# Mutating a minibinder against a periplasmic Tol protein

The starting design was a 63-residue minibinder set against the periplasmic component of the Tol biopolymer transport system from Cyanobacteriota. All structures and binding effects described here were computed, not measured.

Target sequence: MKEKIFFIWLGRFLASFGLLSGISACNSPLLITPQVPAGGLNSFAPDQFPSYSADGRYLAFASDRSGRRSIYLFDLQEKRLVNLPNLNRGDSSQDQPSLNADGRLIAYISSERGKSDVMVYDRSQSRATLLTANLRGSVRNPTISGDGRQIAFETNQDGQWNIAIVNGQF

Starting binder: SNPKDDGAIHIFGPGQMGEFREFLARMELENLKAFVDAFRKAAPRPIARPFTEAAEAELKRRQ

Co-folded model of the target and the binder:
Amino acid sequence: MKEKIFFIWLGRFLASFGLLSGISACNSPLLITPQVPAGGLNSFAPDQFPSYSADGRYLAFASDRSGRRSIYLFDLQEKRLVNLPNLNRGDSSQDQPSLNADGRLIAYISSERGKSDVMVYDRSQSRATLLTANLRGSVRNPTISGDGRQIAFETNQDGQWNIAIVNGQF
Amino acid sequence: SNPKDDGAIHIFGPGQMGEFREFLARMELENLKAFVDAFRKAAPRPIARPFTEAAEAELKRRQ
């Protein structure tokens, strides 16, 4: 069972190097790499919910490295983190990312309204859209289709966890 | 997926697999591929398993 502490090649090496700038120094995909203040793939904090773009260039993941659950995007070609303006709001958590095929769209769970919501962040506009304003209860585990027009998630609005799908232009 | 359906949320419980299979049958092939691929990359979850299996079966039927 890997959902709580799933760290594929992100590593679990505890190294004392908060000094590594921007670039992961992992020697093993399963080992923890040193904590990096900015730009690095690896940290001492757990990285969870990895999601790749279809071409394998972008990797989205959730991490507690900033002191709260936040979403990061790593460019495996340029080997650096990508800025995500307006995504990780400071008084809330952002979790469970899912990338569409070209990595432009990120579906995720936000707590900024004091409950779980499905959001979609568009990198081309640096803007997030709230999709679940009209649902009661909790939501979790969003996944976005490759073309970005469909999002599946789980909701307990009806008293049990059910599958929900939203269609649209995000 | 037309503009008037933008933002509409469709919810399927365990007793609504028939409705879910009809929803899959209307899905364009590339959307169906992306759904199946996304579910395969995420860890399987018991609540989602019947729906994941139905999506995989629909993709196989179209091949």
């Amino acid at each position: 069972m890997k959902e709580k502490i799933f760290f594929i090649w992100l590593g679990r090496f505890l190294a004392s190097f908060g000094l590594l700038s921007g670039i992961s120094a992992c020697n093993s995909p399963l080992l923890i790499t040193p904590q990096v203040p900015a730009g690095g793939l690896n940290s001492f904090a757990p990285d969870q919910f990895p999601s790749y773009s279809a071409d394998g260039r972008y990797l989205a993941f959730a991490s507690d490295r900033s002191g709260r659950r936040s979403i990061y995007l790593f460019d495996l070609q340029e080997k650096r983190l990508v800025n995500l303006p307006n995504l990780n709001r400071g008084d809330s958590s952002q979790d469970q990312p899912s990338l569409n095929a070209d990595g432009r769209l990120i579906a995720y769970i936000s707590s900024e309204r004091g409950k779980s919501d499905v959001m979609v962040y568009d990198r081309s506009q640096s803007r997030a859209t709230l999709l679940t304003a009209n649902l009661r209860g909790s939501v979790r585990n969003p996944t976005i289709s490759g073309d970005g027009r469909q999002i599946a998630f789980e909701t307990n609005q009806d008293g049990q966890w059910n599958i929900a799908i939203v269609n649209g232009q995000f | 997926s037309n503009p008037k359906d933008d933002g509409a949320i469709h919810i399927f419980g365990p007793g609504q697999m028939g409705e879910f299979r009809e929803f899959l049958a209307r899905m364009e092939l590339e959307n169906l591929k992306a759904f199946v691929d996304a579910f395969r990359k995420a860890a399987p979850r018991p609540i989602a398993r019947p729906f994941t299996e139905a999506a995989e079966a629909e993709l196989k039927r179209r091949q």

The binder's short strand paired with a target strand, His10 and Phe12 forming backbone hydrogen bonds to target Ile165 and Ile163. Its helices laid several phenylalanines on the neighbouring, largely hydrophobic surface. Each variant was built on and compared with the incumbent, the best design so far.

## Arginine 45 to isoleucine and phenylalanine 51 to asparagine

Mutating arginine 45 to isoleucine and phenylalanine 51 to asparagine made the modelled interaction far weaker. Arg45 had hydrogen-bonded to target Asn141, and Phe51 had covered target Ile163. The variant could not be placed reliably, and either loss might have been responsible.

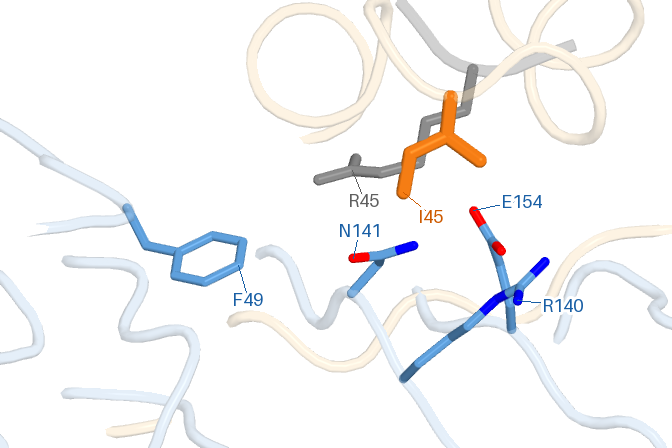
Arginine 45 (gray) to isoleucine (orange), overlaid on the earlier pose, with target Phe49, Arg140, Asn141 and Glu154 in blue. Dashes in these pictures mark polar contacts in a single prediction; only those that persist from model to model count as bonds in the text.

## Phenylalanine 20 to valine

Phenylalanine 20 to valine, in the first helix, ranked lower. The ring had rested against target Ile165, whereas valine, probably too short, made no lasting contact. Binder Ile11 also lost touch with target Ala164.

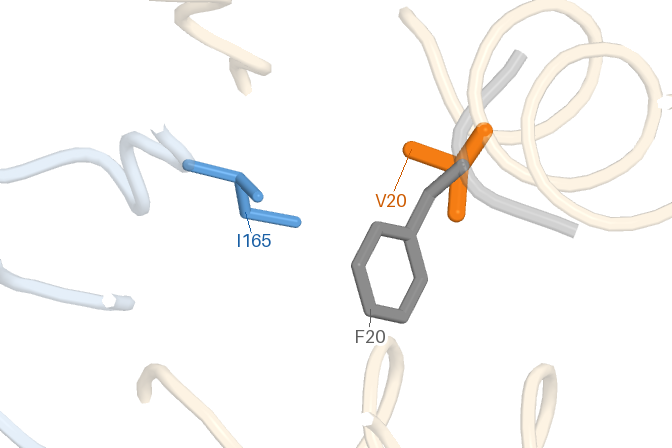
Phenylalanine 20 to valine, with target Ile165.

## Phenylalanine 12 to tyrosine

The strand mutation phenylalanine 12 to tyrosine underperformed in silico. Both the backbone bond to target Ile163 and the packing against Ile165 survived, so the contacts did not explain the cost of the added hydroxyl.

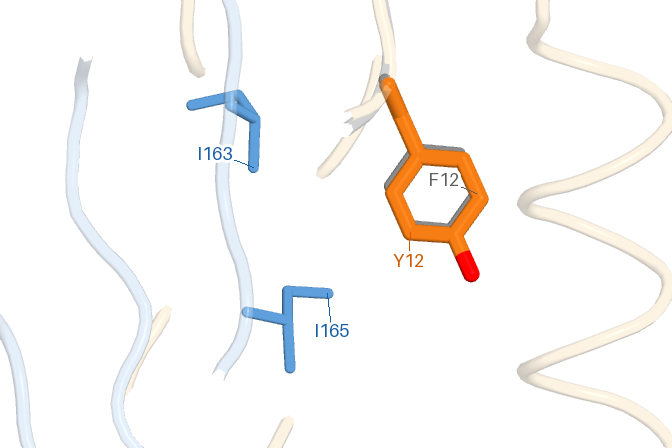
Phenylalanine 12 to tyrosine, with target Ile163 and Ile165.

## Phenylalanine 35 to asparagine

Changing phenylalanine 35 to asparagine, in the second helix, improved the modelled interface. The ring had lain against target Gln150 and Ala152. Asparagine kept the Gln150 contact and added backbone and side-chain hydrogen bonds to it, suggesting that an amide suited this polar neighbour. Meanwhile, binder Arg45 traded its hydrogen bond to target Asn141 for a salt bridge with Glu154. This variant became the incumbent.

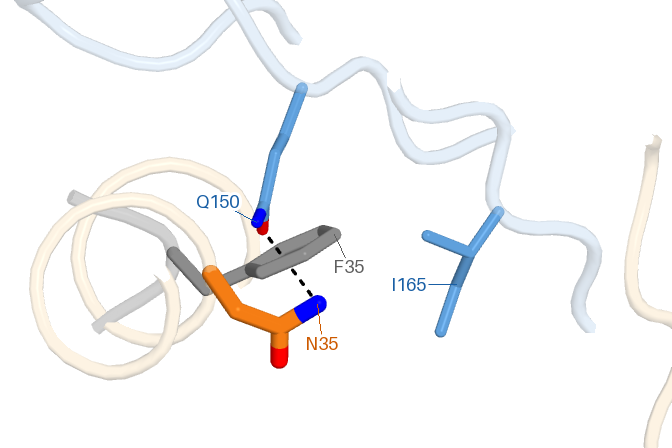
Phenylalanine 35 to asparagine, the old binder overlaid on the new pose, with target Gln150 and Ile165.

## Phenylalanine 39 to valine

The variant carrying phenylalanine 39 to valine was predicted to bind far worse. From the second helix, the incumbent's ring spanned target Ala152, Ile163 and Ile165. Valine gave no dependable binding arrangement, presumably because it could not fill that hydrophobic patch.

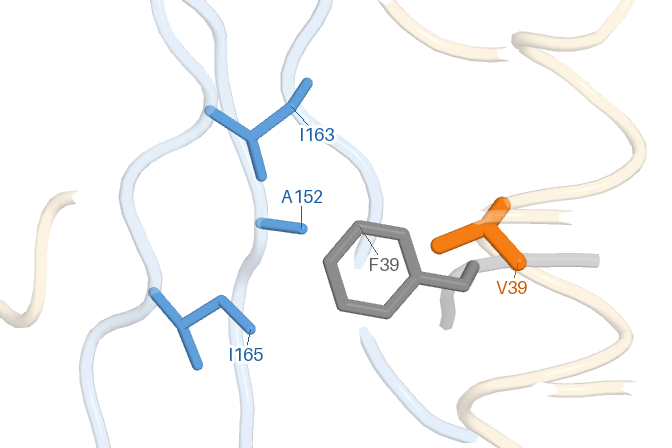
Phenylalanine 39 to valine, with target Ala152, Ile163 and Ile165.

## Lysine 4 to aspartate and isoleucine 47 to leucine

Together, lysine 4 to aspartate and isoleucine 47 to leucine outperformed the incumbent in silico. Loop position 4 had no persistent target contact before or after. In the third helix, leucine touched target Glu154, Trp161, Asn162 and Ile163 just as isoleucine had, while binder Asn35 lost its backbone bond to target Gln150. The contacts left the gain unexplained, and neither mutation could be credited alone. Both were carried forward.

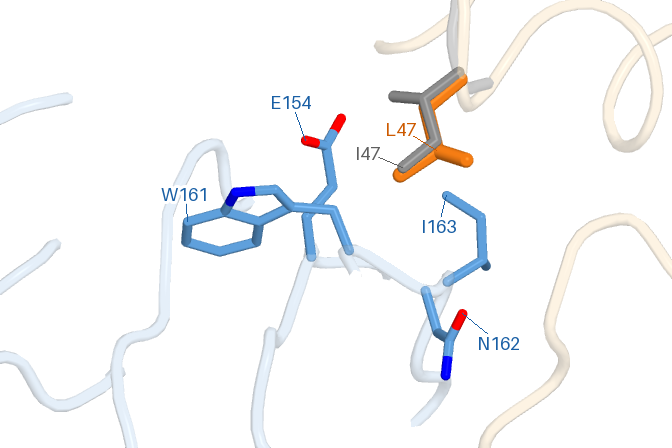
Isoleucine 47 to leucine, with target Glu154, Trp161, Asn162 and Ile163.

## Glycine 7 to threonine and isoleucine 9 to tryptophan

Combining glycine 7 to threonine with isoleucine 9 to tryptophan made the modelled interface deteriorate sharply. In this loop, Gly7 had bonded to the backbone of target Asn167, and Ile9 had nestled among target Thr132, Leu135, Phe153 and Val166. No convincing complex emerged, and either larger residue may have caused crowding.

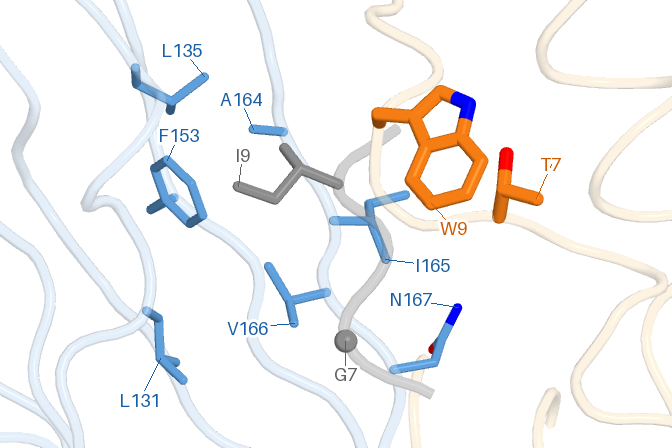
Glycine 7 to threonine and isoleucine 9 to tryptophan, overlaid on the earlier pose, with target Leu135, Phe153, Val166 and Asn167.

## Isoleucine 11 to tyrosine

Isoleucine 11 to tyrosine ranked far lower. Isoleucine had fitted against target Thr155, Asn162 and Ala164, but the variant's placement was uncertain. An aromatic ring was probably too bulky beside the paired strands.

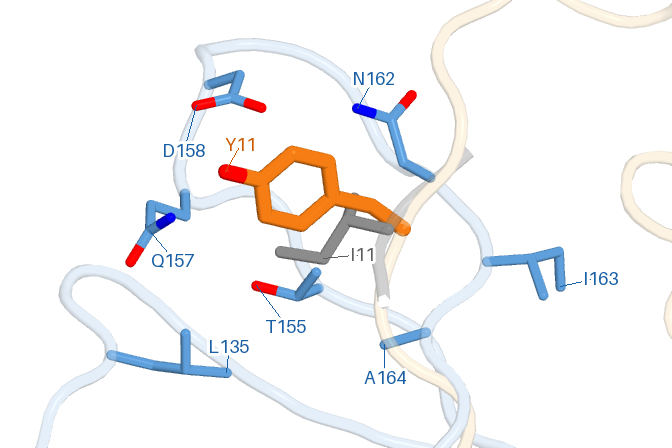
Isoleucine 11 to tyrosine, overlaid on the earlier pose, with target Thr155, Asn162 and Ala164.

## Glutamate 30 to proline

Mutating glutamate 30 to proline left the ranking essentially unchanged. This second-helix glutamate had only grazed target Arg149, and proline made no stable contact, so little seemed at stake. The incumbent stayed.

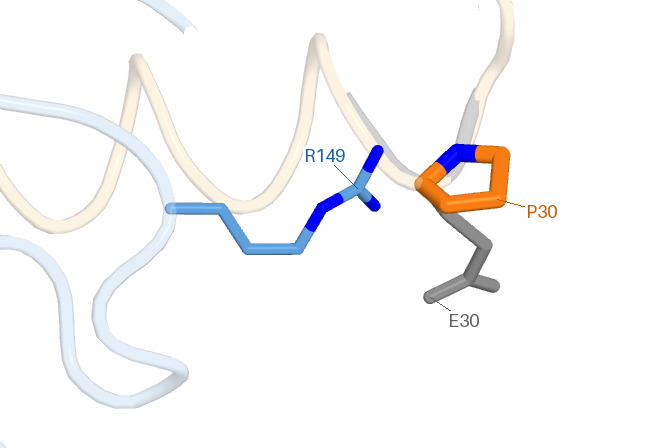
Glutamate 30 to proline, with target Arg149.

## Isoleucine 11 to tryptophan and lysine 41 to histidine

With isoleucine 11 to tryptophan and lysine 41 to histidine, the modelled interaction got much weaker. No reliable pose remained. Tryptophan put another large ring where Ile11 had met target Thr155, Asn162 and Ala164. Histidine may have lacked the reach of Lys41, which had lain along target Thr143 and bonded to the backbones of Leu99 and Ile144. The two effects could not be separated.

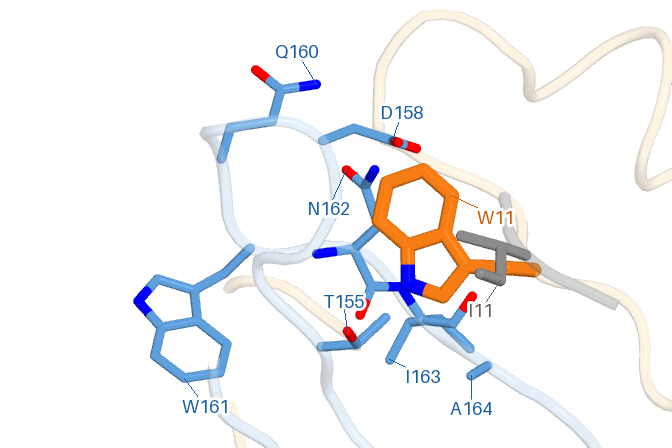
Isoleucine 11 to tryptophan, overlaid on the earlier pose, with target Thr155, Asn162 and Ala164.

## Phenylalanine 12 to isoleucine

Phenylalanine 12 to isoleucine underperformed heavily in silico. Phenylalanine had paired with target Ile163 and leaned on Ile165, whereas isoleucine left the binder without a well-defined position. Given tyrosine's milder penalty, a flat ring seemed to matter beyond hydrophobicity alone.

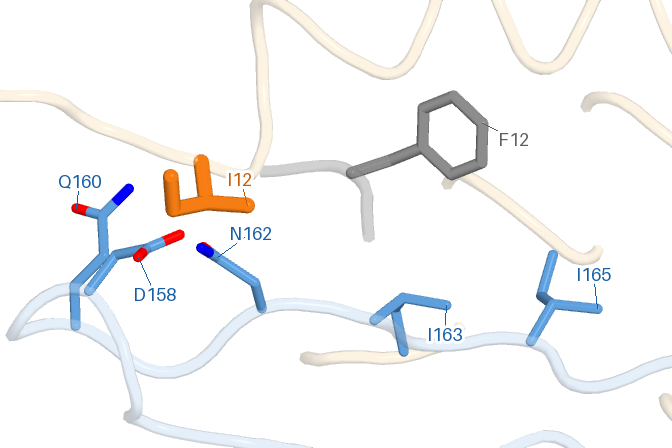
Phenylalanine 12 to isoleucine, overlaid on the earlier pose, with target Asn162, Ile163 and Ile165.

## Glycine 7 to alanine

Changing glycine 7 to alanine gave a variant predicted to bind much worse. The backbone bond to target Asn167 vanished, with alanine merely brushing Val166 and Asn167, and binder Ile9 lost contact with target Thr132. The loop may have needed glycine's small size or unusual backbone angles, which would also fit the earlier threonine variant.

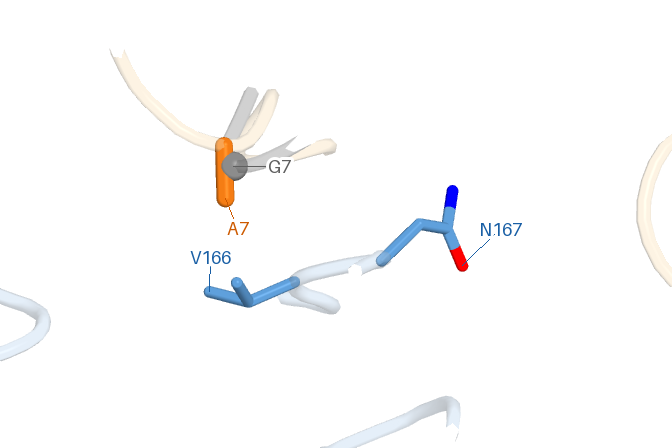
Glycine 7 to alanine, with target Val166 and Asn167.

## Aspartate 6 to proline

Aspartate 6 to proline made the modelled interaction stronger. Aspartate had scarcely reached target Asn167, while proline settled against Gln169. Binder Asp4 gained a backbone bond to target Asn167, and binder Ala38 met target Gln150. In exchange, binder Ile11, Phe23 and Asn31 lost interactions with target Ala164, Ile165 and Arg149, respectively. Proline restricts the backbone and may have held the loop in a favorable shape. This variant became the incumbent.

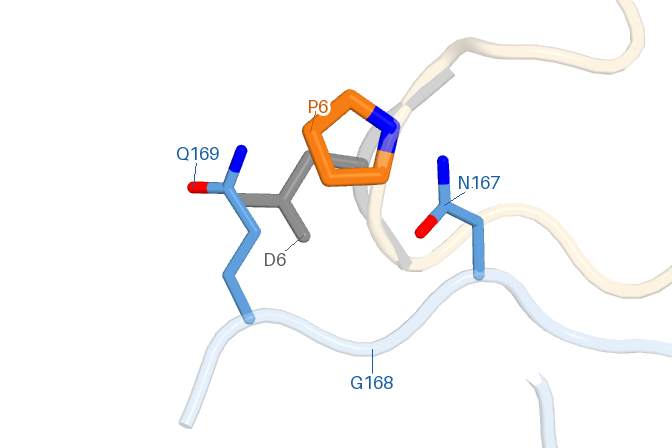
Aspartate 6 to proline, with target Asn167, Gly168 and Gln169.

## Aspartate 37 to glutamate and leucine 47 to proline

The pairing of aspartate 37 to glutamate and leucine 47 to proline ranked far lower. Glutamate preserved the contact with target Ser145 and the bond to the Gly146 backbone. Proline kept only target Glu154, giving up Trp161, Asn162 and Ile163. That loss, perhaps with distortion of the third helix, was a plausible cause, although neither mutation was tested alone.

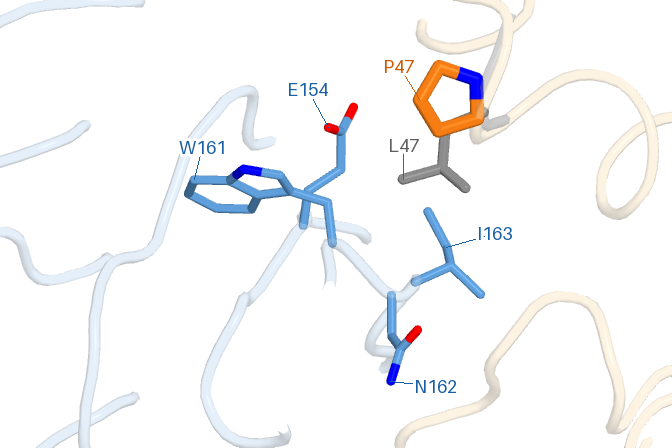
Leucine 47 to proline, with target Glu154, Trp161, Asn162 and Ile163.

## Phenylalanine 12 to isoleucine, with Pro6 present

On the newer incumbent, phenylalanine 12 to isoleucine again made the modelled interface deteriorate greatly. The contacts with target Ile163 and Ile165 gave way to an uncertain placement, so Pro6 apparently could not compensate for the missing ring.

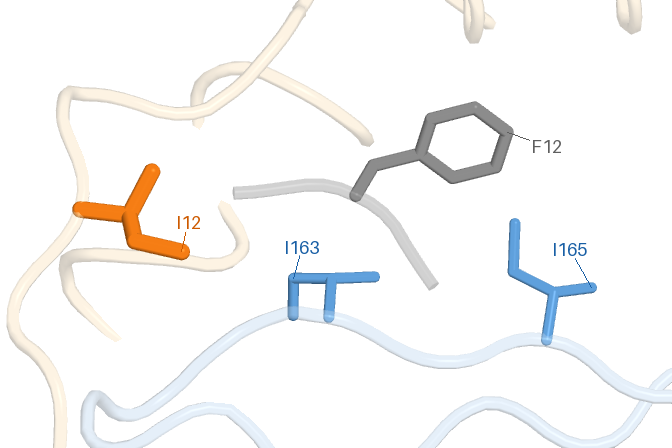
Phenylalanine 12 to isoleucine, overlaid on the earlier pose, with target Ile163 and Ile165.

## Asparagine 31 to aspartate

Asparagine 31 to aspartate, in the second helix, underperformed in silico. Asparagine had only skimmed target Arg149, Gln150 and Asn167. Aspartate formed a salt bridge with Arg149 and a backbone bond to Gln150, and binder Phe23 regained target Ile165. However, the contacts that binder Asp4, Pro6 and Ala38 had recently gained all disappeared, which may have outweighed the new charge pair.

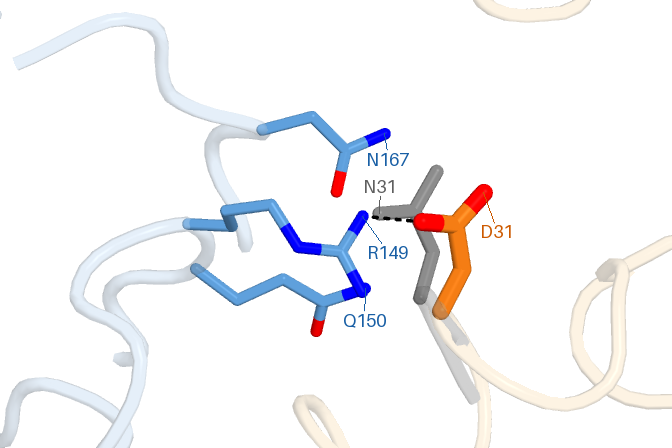
Asparagine 31 to aspartate, with target Arg149, Gln150 and Asn167.

## The final design and what this target wants

The best design carried lysine 4 to aspartate, aspartate 6 to proline, phenylalanine 35 to asparagine and isoleucine 47 to leucine. It ranked far higher than the start, and its interface was predicted with confidence.

Final binder: SNPDDPGAIHIFGPGQMGEFREFLARMELENLKANVDAFRKAAPRPLARPFTEAAEAELKRRQ

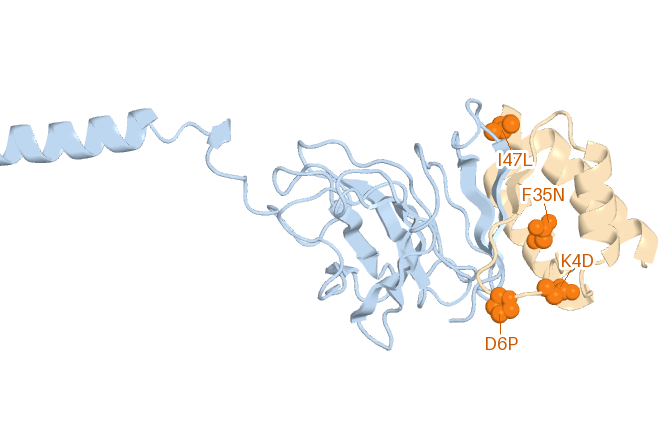
The final complex, with the target pale blue, the binder pale orange and the side chains that differ from the start as orange spheres.

The predictions favored a binder that paired its backbone with target Ile163, Ile165 and Asn167 and covered the adjacent hydrophobic surface. That meant phenylalanine at binder positions 12, 20 and 39 and a compact isoleucine at 11. Ile9, Leu47 and Phe51 added nonpolar packing, and Lys41 and Arg45 supplied hydrogen bonds, although these positions were only mutated in pairs. At the rim, the models preferred proline at 6, glycine at 7 and a small amide at 35, facing target Gln150.

The predictions argued against shrinking the central phenylalanines, adding a hydroxyl at 12, placing a large ring at 11 or giving position 7 a side chain. Tryptophan at 9 and proline at 47 were also suspect. Even a new salt bridge, from aspartate at 31, was disfavored when it came with lost contacts elsewhere.